Target, the DNA repair protein Rad52: MGNKMTQINKKNMEIWEQLSKTNPKYTKPINKGWGTITTIDPMYQIKMMTNQFGPIGKGWSYHVNYHYTDKLIFAEVSIKYCLDAEWREFGPVCSVAPLGKNNGKLDDEAPKKAMTDALTKAFSHIGLCADVFLNEFDGNKYVIDDFDDQNSVKKTTGSTLNNNVANIKRRQNG

Starting design, a 63-residue minibinder: SKEELERQLEEIERQLEETRQQLIEVSAEPDSDYVDKELDRLMKKFDKLHKKQIKVYYQYVNA

This is the structural model for those sequences.
């Protein structure tokens, strides 16, 4: 038996381990009435992919297809990346955003929201910021200001399209 | 097992496609409170299926 299976598993997880821990500096909590959602800066994600695989267009790329209905925009994202001198592809991953706002006006950011969300989801399948999606993100160790030591991350800017994880309900006092 | 996880991934993909089609169909209906609520429900379901897909995929690659 030995260590061969452990070494193979470690090698298989190498990219995932390098990408999966999210730097809290590039996250933003968005407070909903029922809890808090963690959003992730899209440019941070692109930087991490570039650091791992090389320049976009050379070491990795993505492609987006859009589909519209009367009320919705869908974005389908596929990612290509070079690993061990071989090109890999993952996708398409689909996401959706409403074209209208609750006030009845058109949301001119809807295509960006749908594309950014689909891209973020596609990235998470190769491990990028996976701790946020797997409920393993611990932004709590950087900002704590309430009684039960549940963590709160300051809300600054962000998109409601990014998926949340970890911080819901534990910070309802703060 | 890896085979069971592959079956789960296939089922999640089927449900994602089904939910996408439901979103398309409901989004074509005339505006109403029902349509608004149903789109919200389906969009949340779509998001939850994607989260589940990531979790099952993580298990699959480690199997």
């Amino acid at each position: 038996m030995g260590n061969k299976m452990t070494q193979i598993n470690k090698k298989n997880m190498e990219i995932w381990e390098q990408l999966s821990k999210t730097n809290p500096k590039y996250t933003k909590p968005i407070n909903k009435g029922w809890g808090t959602i963690t959003t992730i800066d899209p440019m941070y994600q692109i930087k991490m992919m570039t650091n791992q695989f090389g320049p976009i267009g050379k070491g990795w790329s993505y492609h987006v297809n859009y589909h519209y209905t009367d009320k919705l925009i869908f974005a389908e994202v596929s990612i290509k990346y070079c690993l061990d001198a071989e090109w890999r592809e993952f996708g398409p991953v689909c996401s959706v955003a409403p074209l209208g706002k609750n006030n009845g006006k058109l949301d001119d950011e809807a295509p960006k929201k749908a594309m950014t969300d689909a891209l973020t989801k596609a990235f998470s399948h190769i491990g990028l910021c996976a701790d946020v999606f797997l409920n393993e993100f611990d932004g709590n160790k950087y900002v704590i200001d309430d009684f039960d030591d549940q963590n709160s991350v300051k809300k600054t800017t962000g998109s409601t399209l990014n998926n949340n994880v970890a911080n819901i309900k534990r910070r309802q006092n703060g | 097992s890896k085979e069971e996880l592959e079956r789960q991934l296939e089922e999640i993909e089927r449900q994602l496609e089904e939910t996408r089609q439901q979103l398309i169909e409901v989004s074509a209906e005339p505006d109403s409170d029902y349509v608004d609520k149903e789109l919200d429900r389906l969009m949340k379901k779509f998001d939850k299926l994607h989260k589940k897909q990531i979790k099952v995929y993580y298990q699959y690659v480690n199997a």

The site on Rad52 combined a strand surface (L72, F74 and C94 to P98), a loop carrying T69 and K71, and a helical patch (W16, K121, H125, F133 and L134). The binder's first helix lay against the strands and loop, while its second ran from the loop across the strands to the helical patch. All structures and effects described here came from a structural model, and are plausible predictions that no measurement has verified.

In each round, a substitution was made in the best design so far, called the parent.

## Round 1: K48->M

K48, on the binder's second helix, had no persistent contact with the target. Carrying K48->M, the modelled complex appeared about as stable as the parent's.

Methionine found no partner either. The binder shifted, bringing its V61 against target M13 and parting its M43 from target A97. A side chain away from the interface probably had little to contribute, and lysine was retained.

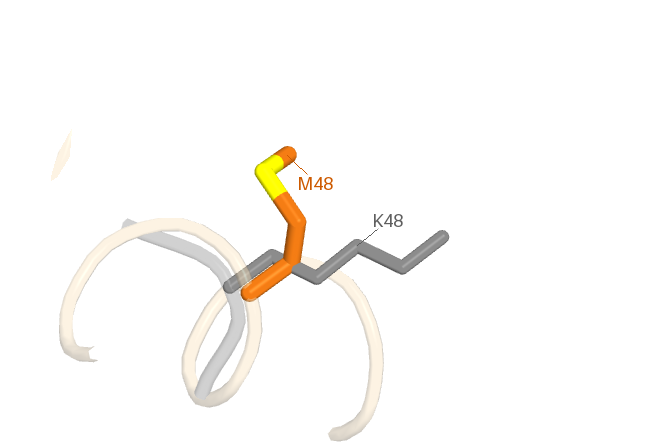
K48->M, with no target residue near enough to draw; close-ups show the old side chain in gray, the new in orange and target residues in blue. In every panel, a dashed line is a polar contact in that particular model; the text counts only contacts that most of the models share.

## Round 2: Q53->H

Q53, further along the second helix, only grazed target H125. With Q53->H, the binder was predicted to outperform the parent.

The new histidine both rested against H125 and hydrogen-bonded to it, in a shifted pose that separated binder M43 from target A97. An imidazole offers a flat surface and polar nitrogens together, which probably suited this partner better than a flexible amide. This design became the parent.

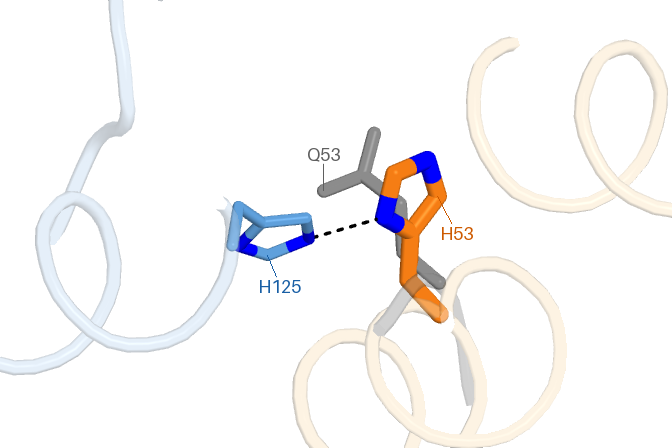
Q53->H beside target H125.

## Round 3: S27->P

S27, near the end of the binder's first helix, hydrogen-bonded to target T69, touched L72 and made a backbone hydrogen bond to K71. What followed from S27->P was a severe impairment of predicted binding.

The variant could not be placed reliably on the target. Proline lacks both a hydroxyl and a backbone NH and tends to disrupt helices, so it may have spoiled the polar bonds and the geometry behind them. Serine stayed.

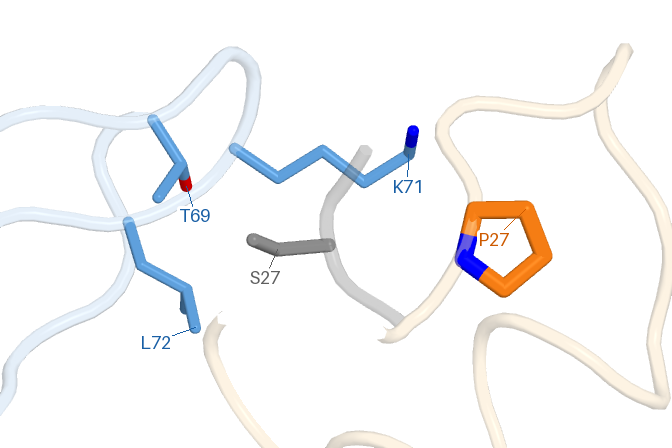
S27->P laid onto the parent's pose, with target T69, K71 and L72.

## Round 4: I24->M

I24, on the first helix, lay against target F74. Predicted affinity after I24->M was essentially unaltered.

Methionine kept F74 and also reached target H67. Elsewhere, binder S27 rearranged its backbone bonding to target K71, and binder F46 lost touch with target S95. Either hydrophobic side chain seemed able to cover the aromatic ring, and the substitution was not kept.

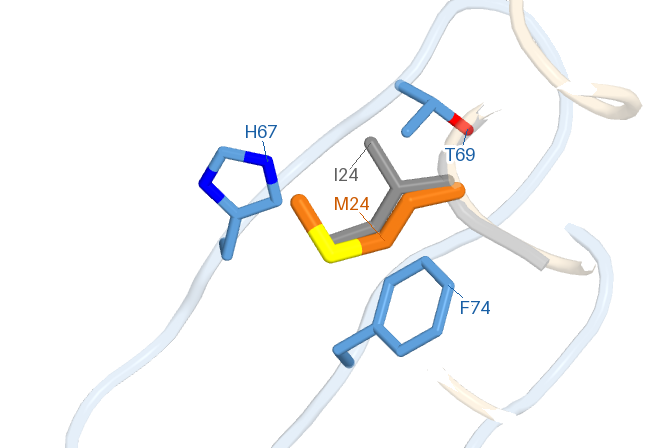
I24->M among target H67, T69 and F74.

## Round 5: S27->D

Binder S27 held the target loop through hydrogen bonds to T69 and K71. Carrying S27->D, the modelled complex appeared less stable than the parent's.

Aspartate kept a bond to T69 and bonded to the backbone of target D70 and K71, but placed its negative charge near D70. The shifted pose also brought binder D31 near D70 and drew binder E29 and V35 away from K71. Repulsion and these losses probably outweighed the added bonding, and serine remained.

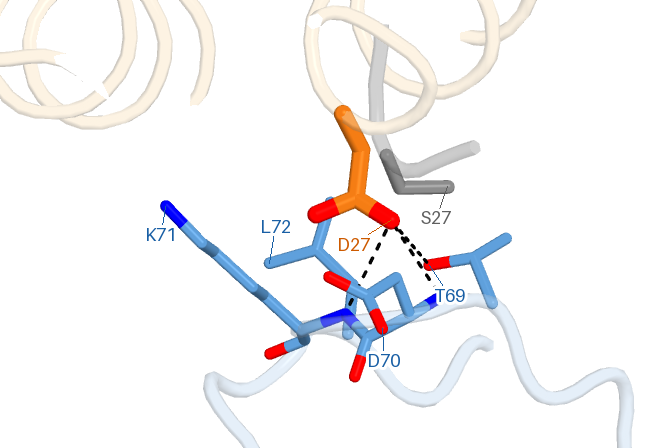
S27->D with target T69, D70, K71 and L72.

## Round 6: A63->N

A63, the binder's last residue, only brushed target N9. With A63->N, the binder was expected to perform much like the parent.

The pose shifted, and asparagine formed no lasting contact. A chain end at the rim of an interface is often mobile, which may explain the indifference. The parent was unchanged.

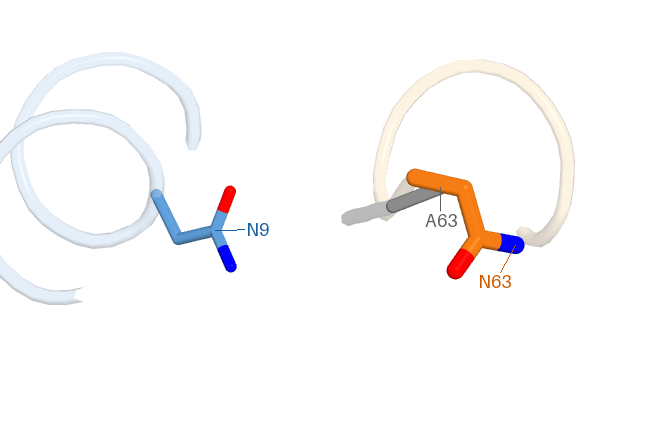
A63->N near target N9.

## Round 7: L39->Y

L39, early in the second helix, leaned on target K71. The substitution L39->Y had no appreciable net effect on predicted binding.

Tyrosine met target L72 instead. As the pose adjusted, binder D47 reached target W34, but binder L23 lost L72, and binder S27 and V35 lost contacts with K71. The larger ring seemed to redistribute the packing without improving it, so leucine was kept.

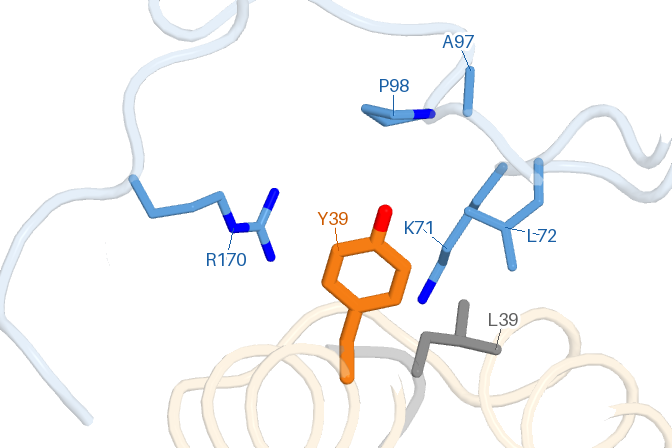
L39->Y with target K71, L72, A97 and P98.

## Round 8: I54->Q

I54, on the second helix, nestled among target S124, H125 and F133. Predicted affinity was compromised by I54->Q.

Glutamine hydrogen-bonded to S124 and still touched F133, but lost H125. Burying an amide means stripping away its water, and the new bond probably did not repay that cost or replace the hydrophobic fit. Isoleucine stayed.

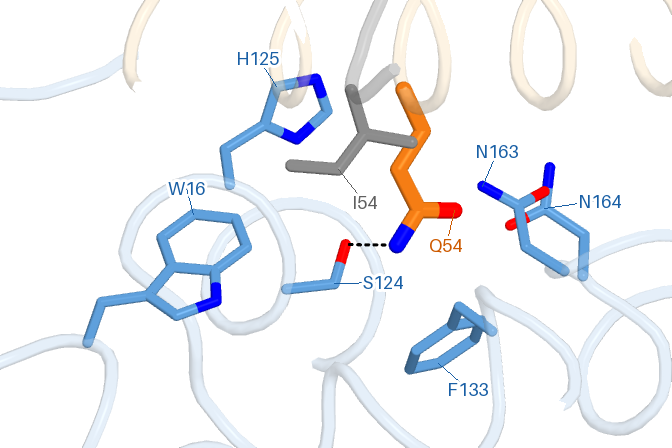
I54->Q with target S124, H125 and F133.

## Round 9: R20->M

R20, on the first helix, lay across target F74 and C94. Carrying R20->M, the complex was predicted to be less stable than the parent's.

Methionine touched the same residues in a shifted pose, so the contacts did not explain the decline. Loss of the positive charge was one possible cause. Arginine was retained.

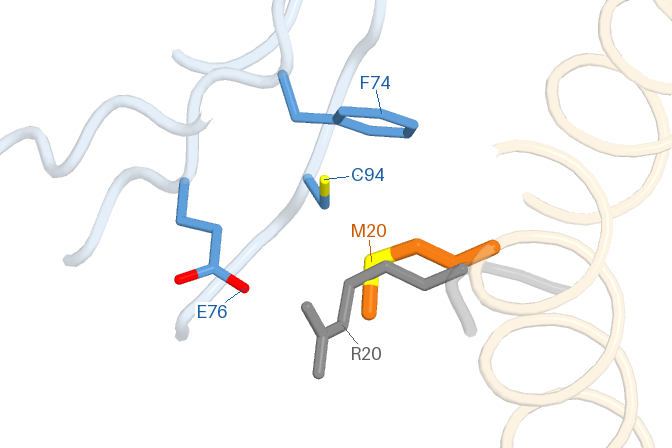
R20->M near target F74, E76 and C94.

## Round 10: D47->H

D47, midway along the second helix, formed a salt bridge with target K121 but also sat near the like charge of target D117. With D47->H, the binder was predicted to outperform the parent by a wide margin.

Histidine hydrogen-bonded to K121 and lay against target W34 and I37. The binder resettled, bringing its K51 onto target F133 and its I54 onto K121. A largely neutral ring probably relieved the repulsion and added packing while preserving a polar link to the lysine. This design, with H47 and H53, became the parent.

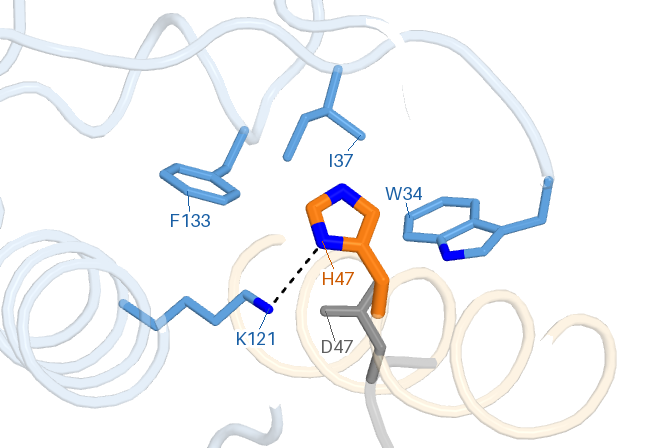
D47->H among target W34, I37, K121 and F133.

## Round 11: Y58->L

Y58, late in the second helix, covered target M13, W16 and L134. The result of Y58->L was an impairment of predicted binding.

Leucine kept W16 and L134, but in the shifted pose neither it nor binder V61 reached M13. The smaller side chain probably could not span the patch as the aromatic ring had. Tyrosine remained.

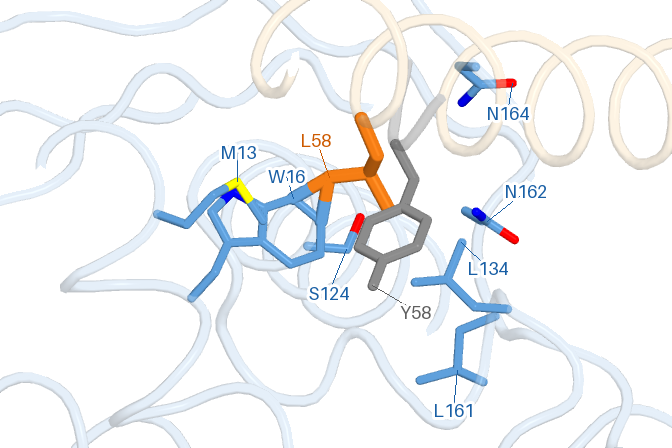
Y58->L with target M13, W16 and L134.

## Round 12: M43->V

M43, on the second helix, fitted against target W34, V96 and P98. Predicted affinity was heavily compromised by M43->V.

No dependable bound arrangement emerged, leaving no new contacts to examine. Valine is shorter, and its branching close to the backbone suits helices less well, so it may have failed to fill this hydrophobic space. Methionine was kept.

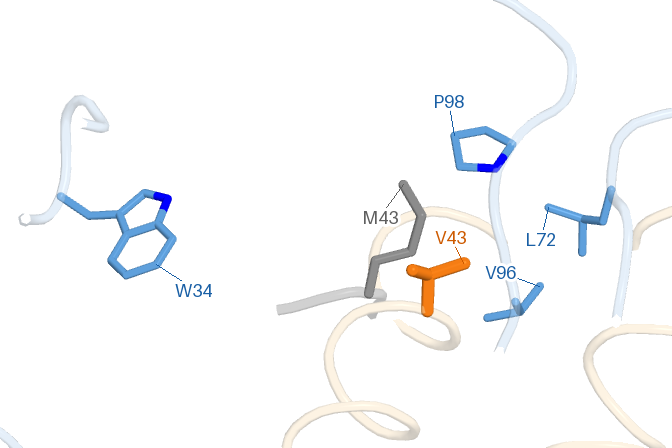
M43->V with target W34, L72, V96 and P98.

## Round 13: R20->F

In the current parent, binder R20 rested on target F74. Carrying R20->F, the modelled complex appeared far less stable than the parent's.

Phenylalanine touched both F74 and C94, but the binder moved. Its contacts around target T69 were rearranged, its S27 lost the backbone bond to target K71, and its K44 left target W34. As with methionine, hydrophobic contact alone did not seem to replace arginine, and the substitution was discarded.

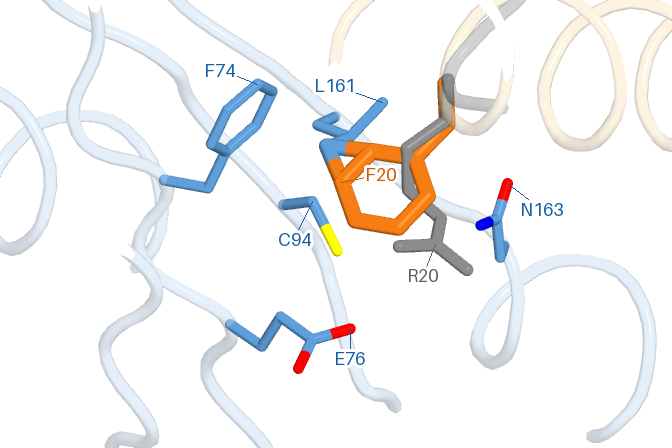
R20->F near target F74, E76 and C94, with the parent laid onto the variant's pose.

## Round 14: R20->Q

Binder R20, against target F74, was next exchanged for a neutral polar residue. With R20->Q, the binder was predicted to underperform the parent by far.

Glutamine also touched F74 and C94, while binder H47, K51 and I54 lost packing with target I37, F133 and K121, respectively. Every replacement tried had removed the charge and shifted the pose, suggesting that arginine's charge or reach helped seat the binder, although the local contacts did not show how. Arginine stayed.

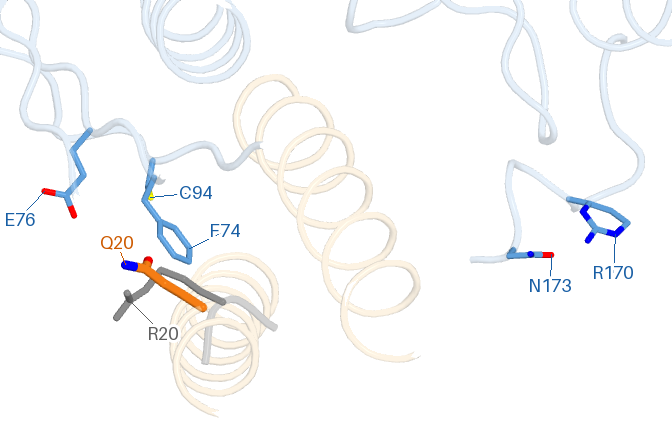
R20->Q near target F74, E76 and C94.

## Round 15: Y58->M

Binder Y58 spanned target M13, W16 and L134. What followed from Y58->M was a large impairment of predicted binding.

Like leucine, methionine kept W16 and L134 but missed M13, and the shifted pose also parted binder I54 from target K121. Both results suggested that this patch needed the breadth of a ring as well as hydrophobicity. Tyrosine was retained.

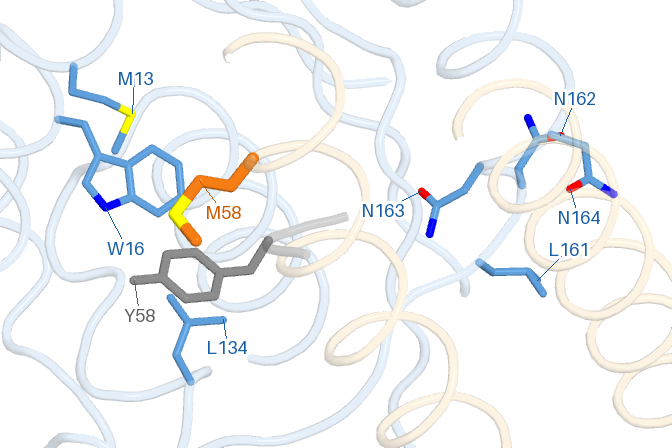
Y58->M with target M13, W16 and L134.

## Round 16: Y57->V

Y57, on the second helix, lay against target H125. Predicted affinity fell steeply with Y57->V.

Valine still touched H125, but the binder shifted. Its H47 lost target I37 and the hydrogen bond to target K121, and its I54 also left K121. The broad ring had probably braced the helix in a position that supported those contacts. The parent was kept.

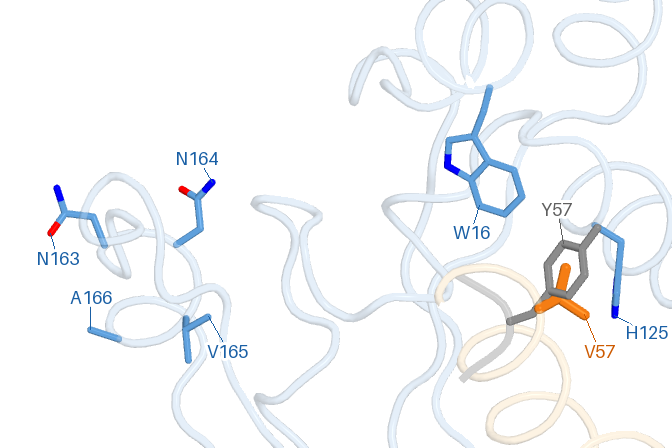
Y57->V near target W16 and H125.

## Round 17: E29->W

E29, in the loop between the binder's helices, made a backbone hydrogen bond to target K71. Carrying E29->W, the modelled complex appeared less stable than the parent's.

That bond survived, but the indole gained no partner, and binder H47 and K51 slipped from target I37 and F133. The local contacts did not explain the loss, though a bulky residue in the loop may have altered how the helices sat. Glutamate remained.

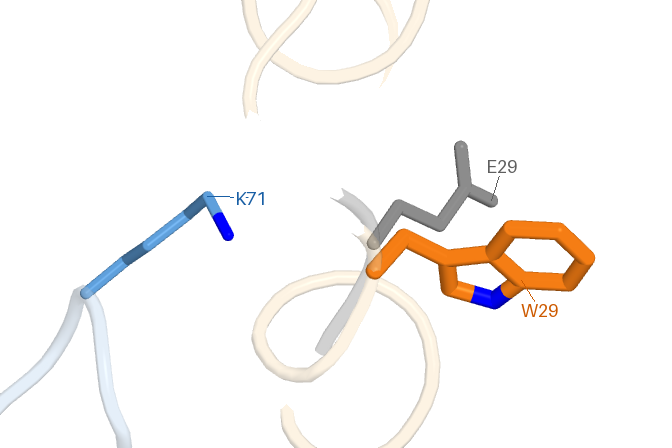
E29->W beside target K71.

## What Rad52 wants from a binder

The best design carried Q53->H and D47->H, and was predicted to bind far better than the starting design: SKEELERQLEEIERQLEETRQQLIEVSAEPDSDYVDKELDRLMKKFHKLHKKHIKVYYQYVNA

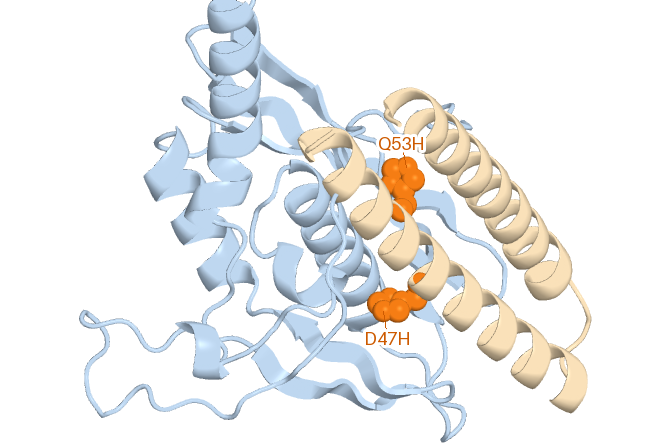
The whole final complex, with the target in pale blue, the binder in pale orange and the side chains that differ from the start as orange spheres.

Along the binder's second helix, the predictions favored histidines where packing and hydrogen bonding could be combined: H47 against target W34, I37 and K121, and H53 against target H125. They favored a long hydrophobic side chain at 43, a nonpolar one at 54, and aromatic rings at 57 and 58, facing target H125 and the M13, W16 and L134 patch. Binder F46 and H50 also lay in the interface, near target C94, but were never varied.

On the first helix, the predictions favored arginine at 20, either isoleucine or methionine at 24 over target F74, and a small, neutral hydrogen-bonding serine at 27. The substitutions tried at 39, 48 and 63 made little computed difference.

The predictions argued against acidic side chains near target D70 or D117, proline at 27, tryptophan at 29, glutamine at 54, uncharged replacements at 20, and smaller side chains at 43, 57 and 58.